User: The target is a CYTH domain-containing protein from Candidatus Yanofskybacteria.

Target sequence: MKNIEFKVSLGDKIVSPGKLKNLGAVYEGRLTQRDIYFNCKKGRIKLRFLNGKKAELIFYKRADNKKSRVSNYQILEMGLAYARPILSILNQSLGKRATVEKSRELWVYKHTRIHLDRVKKLGNYLELETAIGGISWKNGMAEHLKVKSGLGLNIFKSVSESYEDLIKFLNN

Starting binder, the first template: MKSKKKKKKKKKKKKKLDELLEEAIEILIQMVRFYRKFKKFVNKNKSSPDNSPELKKIPEAIFKIFFFQFKDIMDKIKEELKKQ

A model of the two together, with the target as the first chain:
Amino acid sequence: MKNIEFKVSLGDKIVSPGKLKNLGAVYEGRLTQRDIYFNCKKGRIKLRFLNGKKAELIFYKRADNKKSRVSNYQILEMGLAYARPILSILNQSLGKRATVEKSRELWVYKHTRIHLDRVKKLGNYLELETAIGGISWKNGMAEHLKVKSGLGLNIFKSVSESYEDLIKFLNN
Amino acid sequence: MKSKKKKKKKKKKKKKLDELLEEAIEILIQMVRFYRKFKKFVNKNKSSPDNSPELKKIPEAIFKIFFFQFKDIMDKIKEELKKQ
Repeated sequence: MKNIEFKVSLGDKIVSPGKLKNLGAVYEGRLTQRDIYFNCKKGRIKLRFLNGKKAELIFYKRADNKKSRVSNYQILEMGLAYARPILSILNQSLGKRATVEKSRELWVYKHTRIHLDRVKKLGNYLELETAIGGISWKNGMAEHLKVKSGLGLNIFKSVSESYEDLIKFLNN
Repeated sequence: MKSKKKKKKKKKKKKKLDELLEEAIEILIQMVRFYRKFKKFVNKNKSSPDNSPELKKIPEAIFKIFFFQFKDIMDKIKEELKKQ
């Protein structure tokens, strides 16, 4: 329970920089992510390319019971000299499950990260992550709701699926 | 009649165990394929001084993932055998 999370589909629409600035959010940058997911019977494995300059091999484990939380952990950072051959080797040994390519624009309002994602083949999305590790749940929820209201997100369809799941559904 | 029902249940159990065993074999084949291709990659790059931590850490990370998958399958096989 470290974050309050929310995602909506924007379709072809955008959230203007004006709305973000009026909320009091601060622009923090843009990055490009290309995530290649590989077949995996338990958990998730992906190779993430960041800004075309470096990569991360990422594996998540799912909790076996309700007492455990889903853990994300980075296994290994690597340069492209290793990542490109490893991509090929993993594809040939495990098989590719999906590719998710996105441009992510980051804005920050207090404890809330606002991700404006342009996801190849899926369209535009907005993700909110309100960190509650250093504030009360009540204050975190109030901040979270202020951001949702301030950006007018109520008119958009909320999305519980991951981009990987949505890409796989589309390719069906 | 009762013999028929017992045979059908036994056949269904045998089919699930066979599928789990095939999955275990698939993981081992994937491990061997990864090892061979990674070794070939390392050999082609032998001209570089080869004390890069990545050359040790990459196969370690990948084999941890394979072992996690394999352990999960073995646990399922063990559970299936207890149903006898």

Model: All structures and binding effects here come from prediction, so they are presumably reasonable guesses rather than measurements.

User: The first candidate has F68Y, Q69D and D72V. In the binder's second helix, F68 contacts target K42, F59 and K61, Q69 touches target C40 and hydrogen-bonds to K41's backbone, and D72 salt-bridges target K42. How does predicted affinity change?

Model: It falls, and no reliable pose emerges. Losing polar contacts with the target's lysine loop may hurt, but no single change can be blamed.

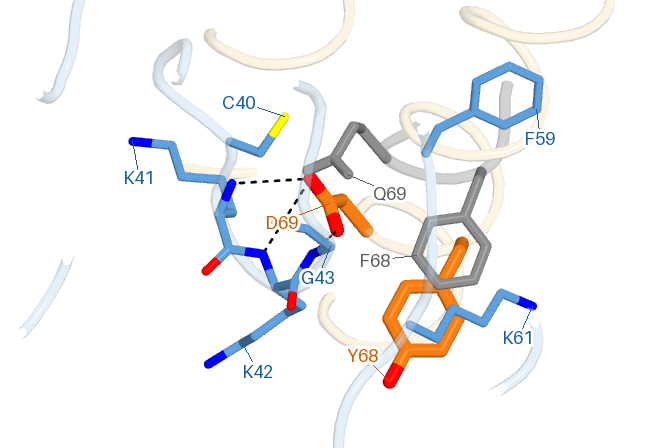
Q69D and F68Y near target K41, K42 and F59, with old side chains gray, new ones orange and target residues blue. Dashes in these pictures mark polar contacts in a single prediction; some don't hold up in repeat predictions, and the text doesn't count them.

User: What's the binding outcome of F41M, F66M and F68T? First-helix F41 rests on target Y82 and P85, F66 on target L94, and F68 on the patch just described.

Model: A large predicted reduction, with the pose uncertain. Removing three aromatic rings probably strips away hydrophobic packing.

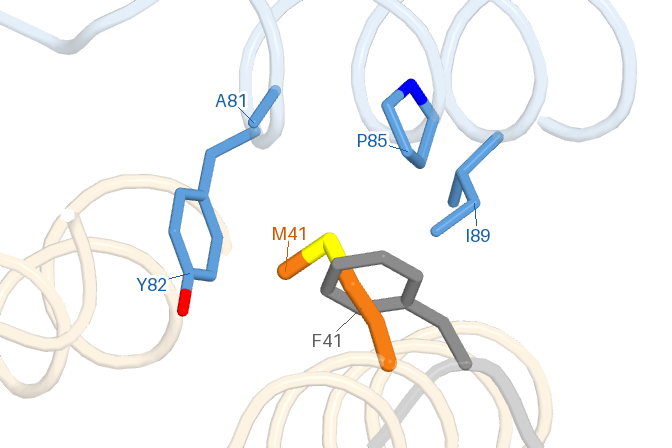
F41M beside target Y82 and P85.

User: Suppose K2T, F41W and L55I are present. Is the binder poorer? K2 has no lasting contact, while F41 and L55 both touch target Y82.

Model: No, it is predicted to be about as good. W41 and I55 keep the old contacts, suggesting this patch tolerates similar hydrophobic residues.

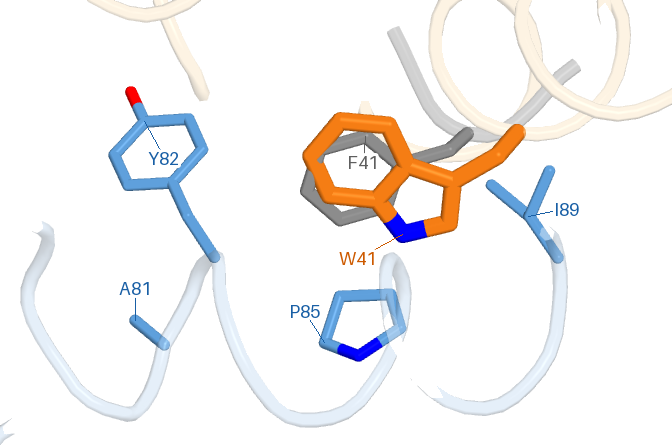
F41W beside target Y82 and P85.

User: True or false: E54S outperforms the template. E54 lies against target M78 and Y82 and hydrogen-bonds to G79's backbone.

Model: False, the prediction is a tie. Serine only grazes target L76 and E77, so the glutamate's contacts seem dispensable.

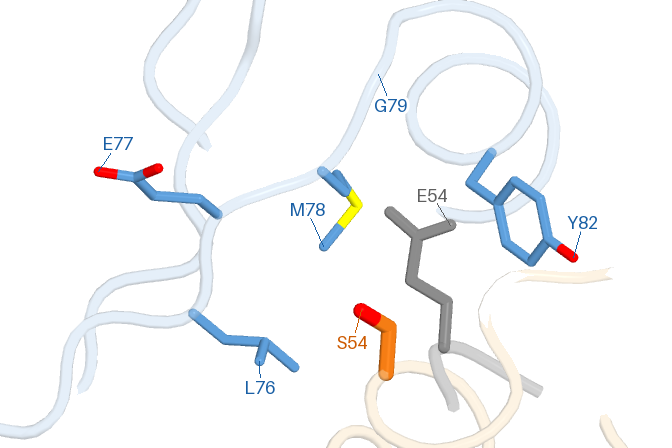
E54S near target M78, G79 and Y82.

User: First-helix E23 salt-bridges target K41. Does E23D retain less affinity than the template?

Model: No, it is predicted to hold more, and becomes the template. D23 keeps the bridge, while binder E26 adds another and I27 settles against the same lysine. The shorter acid may let these neighbors close in, though the E26 bridge also appears in the F41W candidate without a gain.

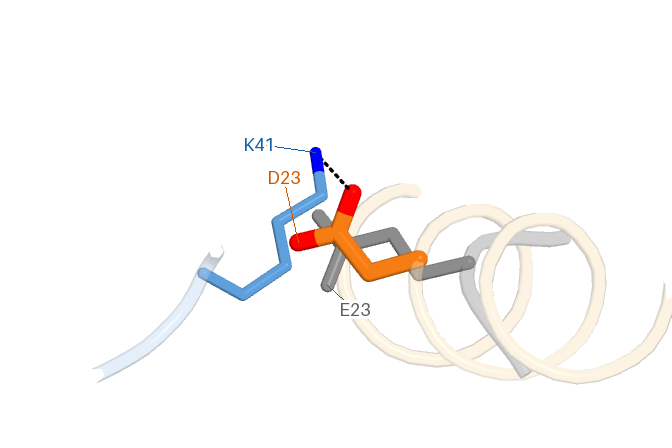
E23D beside target K41.

User: How does predicted affinity respond to E26Q, A61G and F68L? E26 bridges target K41, A61 brushes target L57, and F68 covers target K42, F59 and K61.

Model: It falls sharply. Q26 loses the bridge, G61 only skims target F59, and L68 keeps just target K61. Lost charge, reduced packing and glycine's tendency to loosen helices could all contribute.

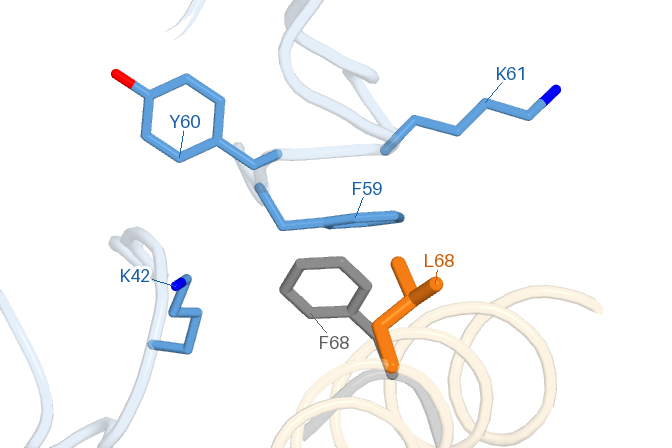
F68L near target K42, F59 and K61.

User: What results from F41W, F68Y and I73L? The phenylalanines hold their original contacts, and I73 grazes target K41.

Model: A predicted improvement, and all three are carried forward. W41 and Y68 touch the same residues as before and L73 makes no stable contact, so the contacts don't explain the gain.

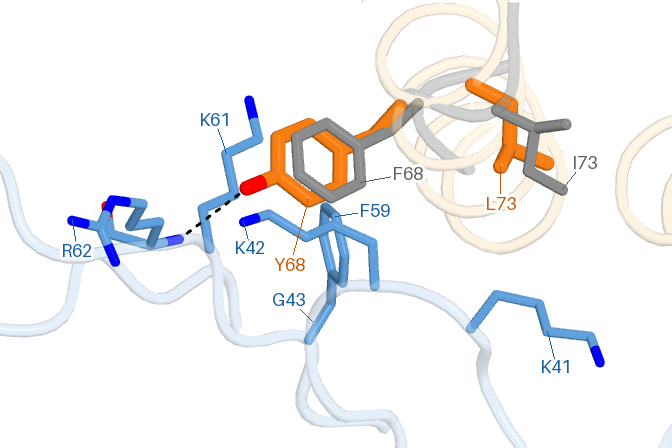
F68Y and I73L near target K41, K42, F59 and K61.

User: With Q30F, F34K and D50H, is the binder poorer? Q30 touches target L94, F34 sits on target I89 and L90, and loop residue D50 brushes target Y82.

Model: Yes, far poorer in the prediction, with no dependable pose. Placing lysine's charge against a hydrophobic helix face is a plausible cause, though it isn't isolated.

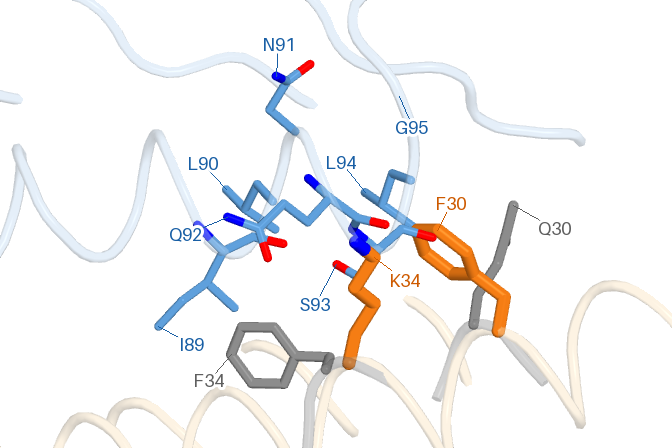
F34K and Q30F near target I89, L90 and L94, with the variant laid onto the template's pose.

User: True or false: K37L, A61F and D72V together beat the template. K37 contacts target I89 and hydrogen-bonds to Q92, A61 skims target L57 and L76, and D72 touches target K42.

Model: True, they are predicted to, and form the new template. L37 keeps both neighbors without the hydrogen bond, and V72 stays on target K42, joined by L73. F61 spreads across target L57, I58, F59, Q74, I75 and L76. Covering these strands with a ring probably helps, though the changes share the credit. With F68Y and D72V both accepted, Q69D becomes the likeliest problem in the first candidate.

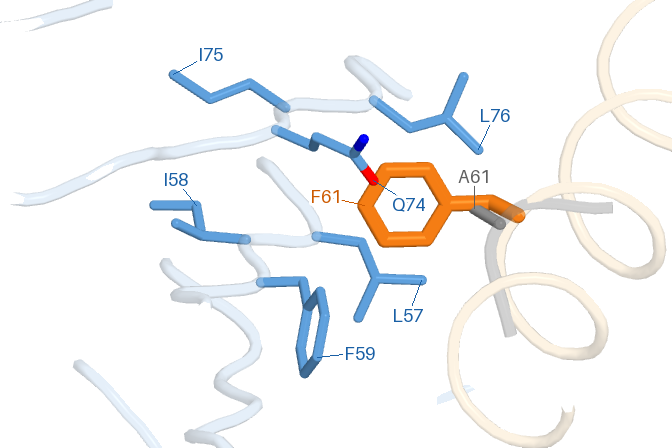
A61F against target L57, F59, Q74 and L76.

User: K7 has no regular contact with the target. Does K7E retain less affinity?

Model: No, predicted affinity is about the same. E7 also stays clear of the target, presumably too distant for its charge to matter.

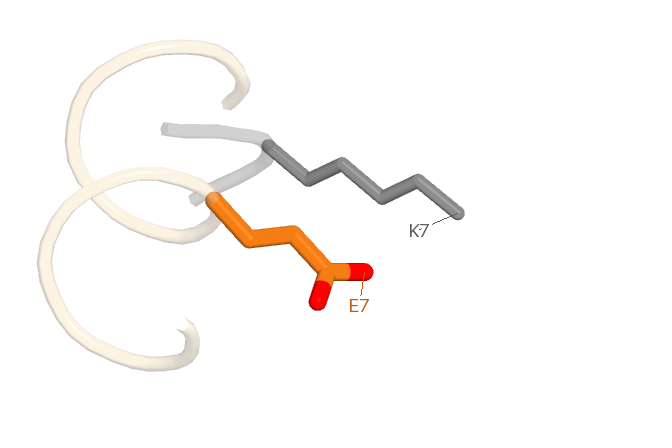
K7E, with the old binder laid onto the new pose and no target residue close enough to draw.

User: What happens to predicted affinity with Q30I, L55M and F61Q? Q30 touches target L94, L55 touches target Y82, and F61 covers the strands.

Model: It drops steeply, and the pose becomes unreliable. Polar glutamine probably cannot replace the ring's broad packing, but the other changes may also cost something.

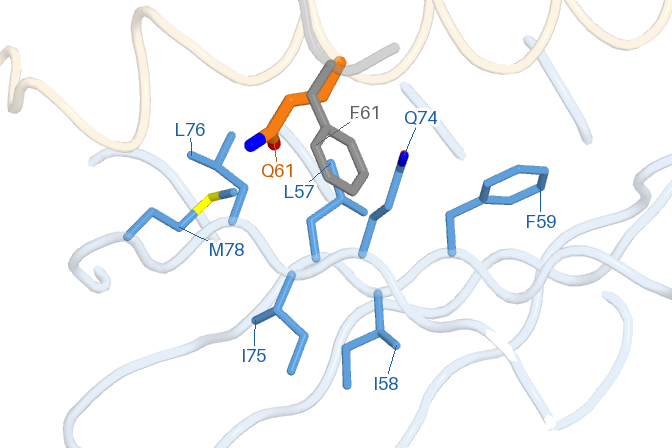
F61Q near target L57, F59 and L76, with the variant laid onto the template's pose.

User: What's the outcome of D23E, V32K and L73I? D23 bridges target K41, V32 has no lasting contact, and L73 touches target K42.

Model: No meaningful predicted shift. E23 bridges target K42 instead, I73 keeps that lysine, and K32 stays free. Either acid seems workable in this setting.

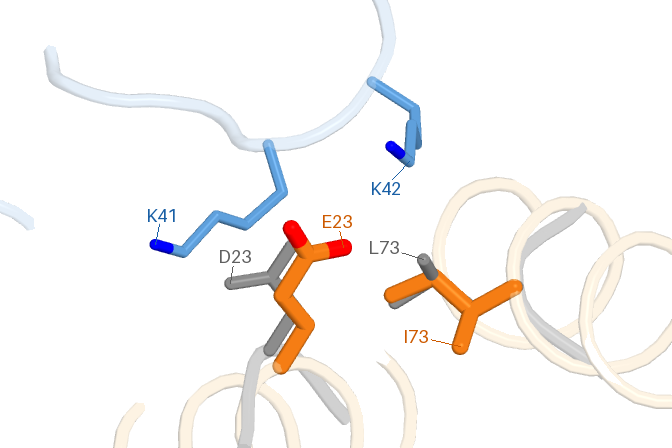
D23E and L73I beside target K41 and K42.

User: Suppose I27F, E54Y and I62V are present. Is binding weaker? I27 rests on target K41, E54 on target Y82, and I62 on target L57.

Model: Yes, it is predicted to be weaker. Y54 touches target E77, M78 and Y82 and hydrogen-bonds to E77's backbone. However, F27 loses its contact, V62 hardly reaches target L57, and binder E26 and L73 leave the lysines. Those losses apparently outweigh the additions.

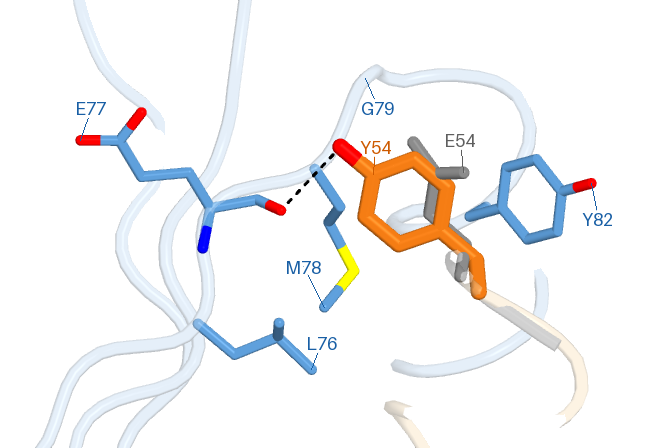
E54Y beside target E77, M78 and Y82.

User: True or false: E26S, F34L and F38L improve on the template. E26 bridges target K41, F34 contacts target I89 and L90, and F38 contacts target I86 and I89.

Model: False, the candidate is predicted to underperform. S26 loses the bridge, L34 shifts to target S93, and L38 keeps only target I89. The leucines may be too small to cover this helix, and the missing charge may also matter.

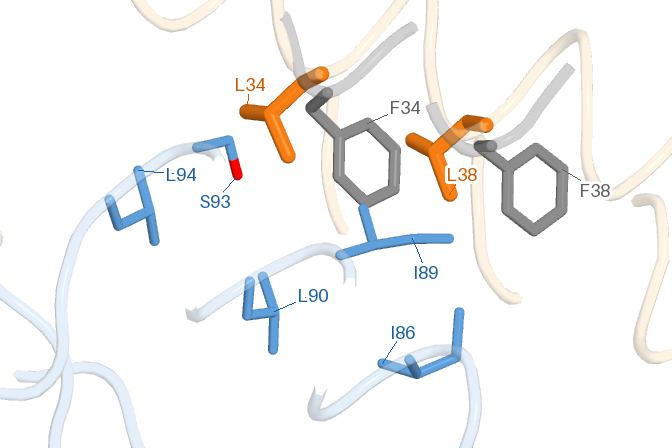
F34L and F38L near target I86, I89, L90 and S93.

User: Binder K76 sits near the like-charged target K42. Does K76E retain less affinity?

Model: No, the prediction is about level, although E76 forms a salt bridge with that lysine. Water may screen this pairing enough to make it unimportant.

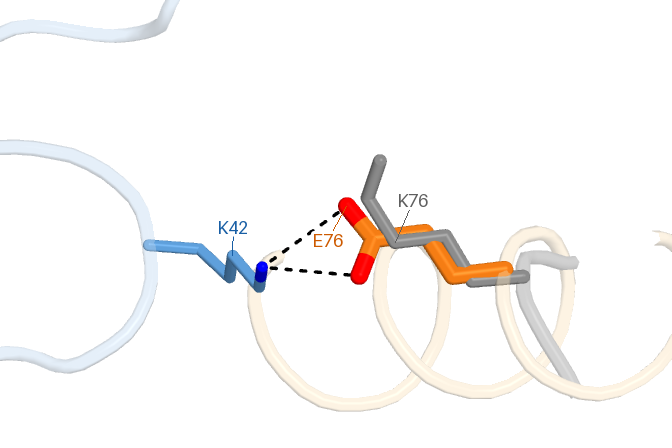
K76E beside target K42.

User: How does predicted affinity change with I27V, S47N and Y68F? I27 touches target K41, loop residue S47 makes no stable contact, and Y68 covers target K42, F59 and K61 and hydrogen-bonds to R62's backbone.

Model: It holds steady. V27 and F68 keep their packing, and N47 stays free. The hydrogen bond disappears, suggesting the ring matters more than its hydroxyl.

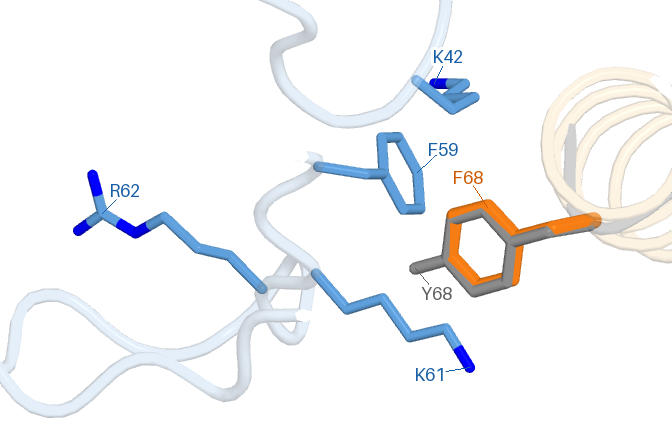
Y68F near target K42, F59, K61 and R62.

User: Which design is best overall?

Model: The template carrying E23D, K37L, F41W, A61F, F68Y, D72V and I73L. It is predicted to bind far better than the start, with a confidently modelled interface.

Final sequence: MKSKKKKKKKKKKKKKLDELLEDAIEILIQMVRFYRLFKKWVNKNKSSPDNSPELKKIPEFIFKIFFYQFKVLMDKIKEELKKQ

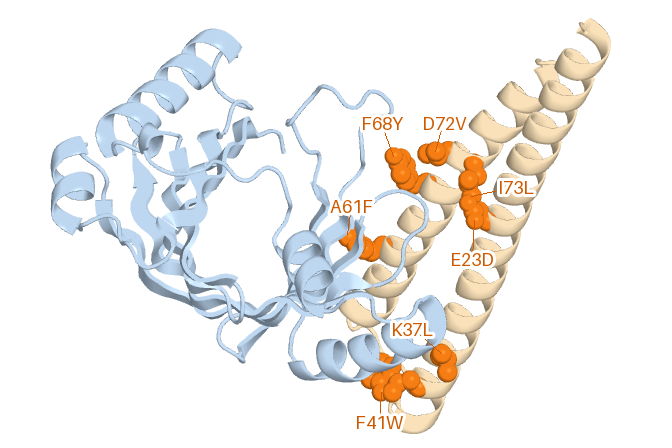
The final complex, with the target pale blue, the binder pale orange and side chains differing from the start as orange spheres.

User: What does this target want from a binder?

Model: The predictions favor broad hydrophobic packing, though most evidence comes from combined changes. Aromatics at binder positions 34, 38 and 41, alongside L37, cover the target helix from Y82 to Q92. F61, I58, I62 and I65 cover the target's strands, F66 meets target L94, and either phenylalanine or tyrosine at 68 lies over target F59.

At the target's K41 and K42 loop, the predictions favor acids at binder positions 23 and 26, isoleucine or valine at 27, and Q69 for backbone hydrogen bonds. Binder positions 7, 54 and 76 appear tolerant. The predictions argue against shrinking the interface rings, replacing them with polar or charged residues, or removing the acid at 26, and an extra salt bridge alone need not help.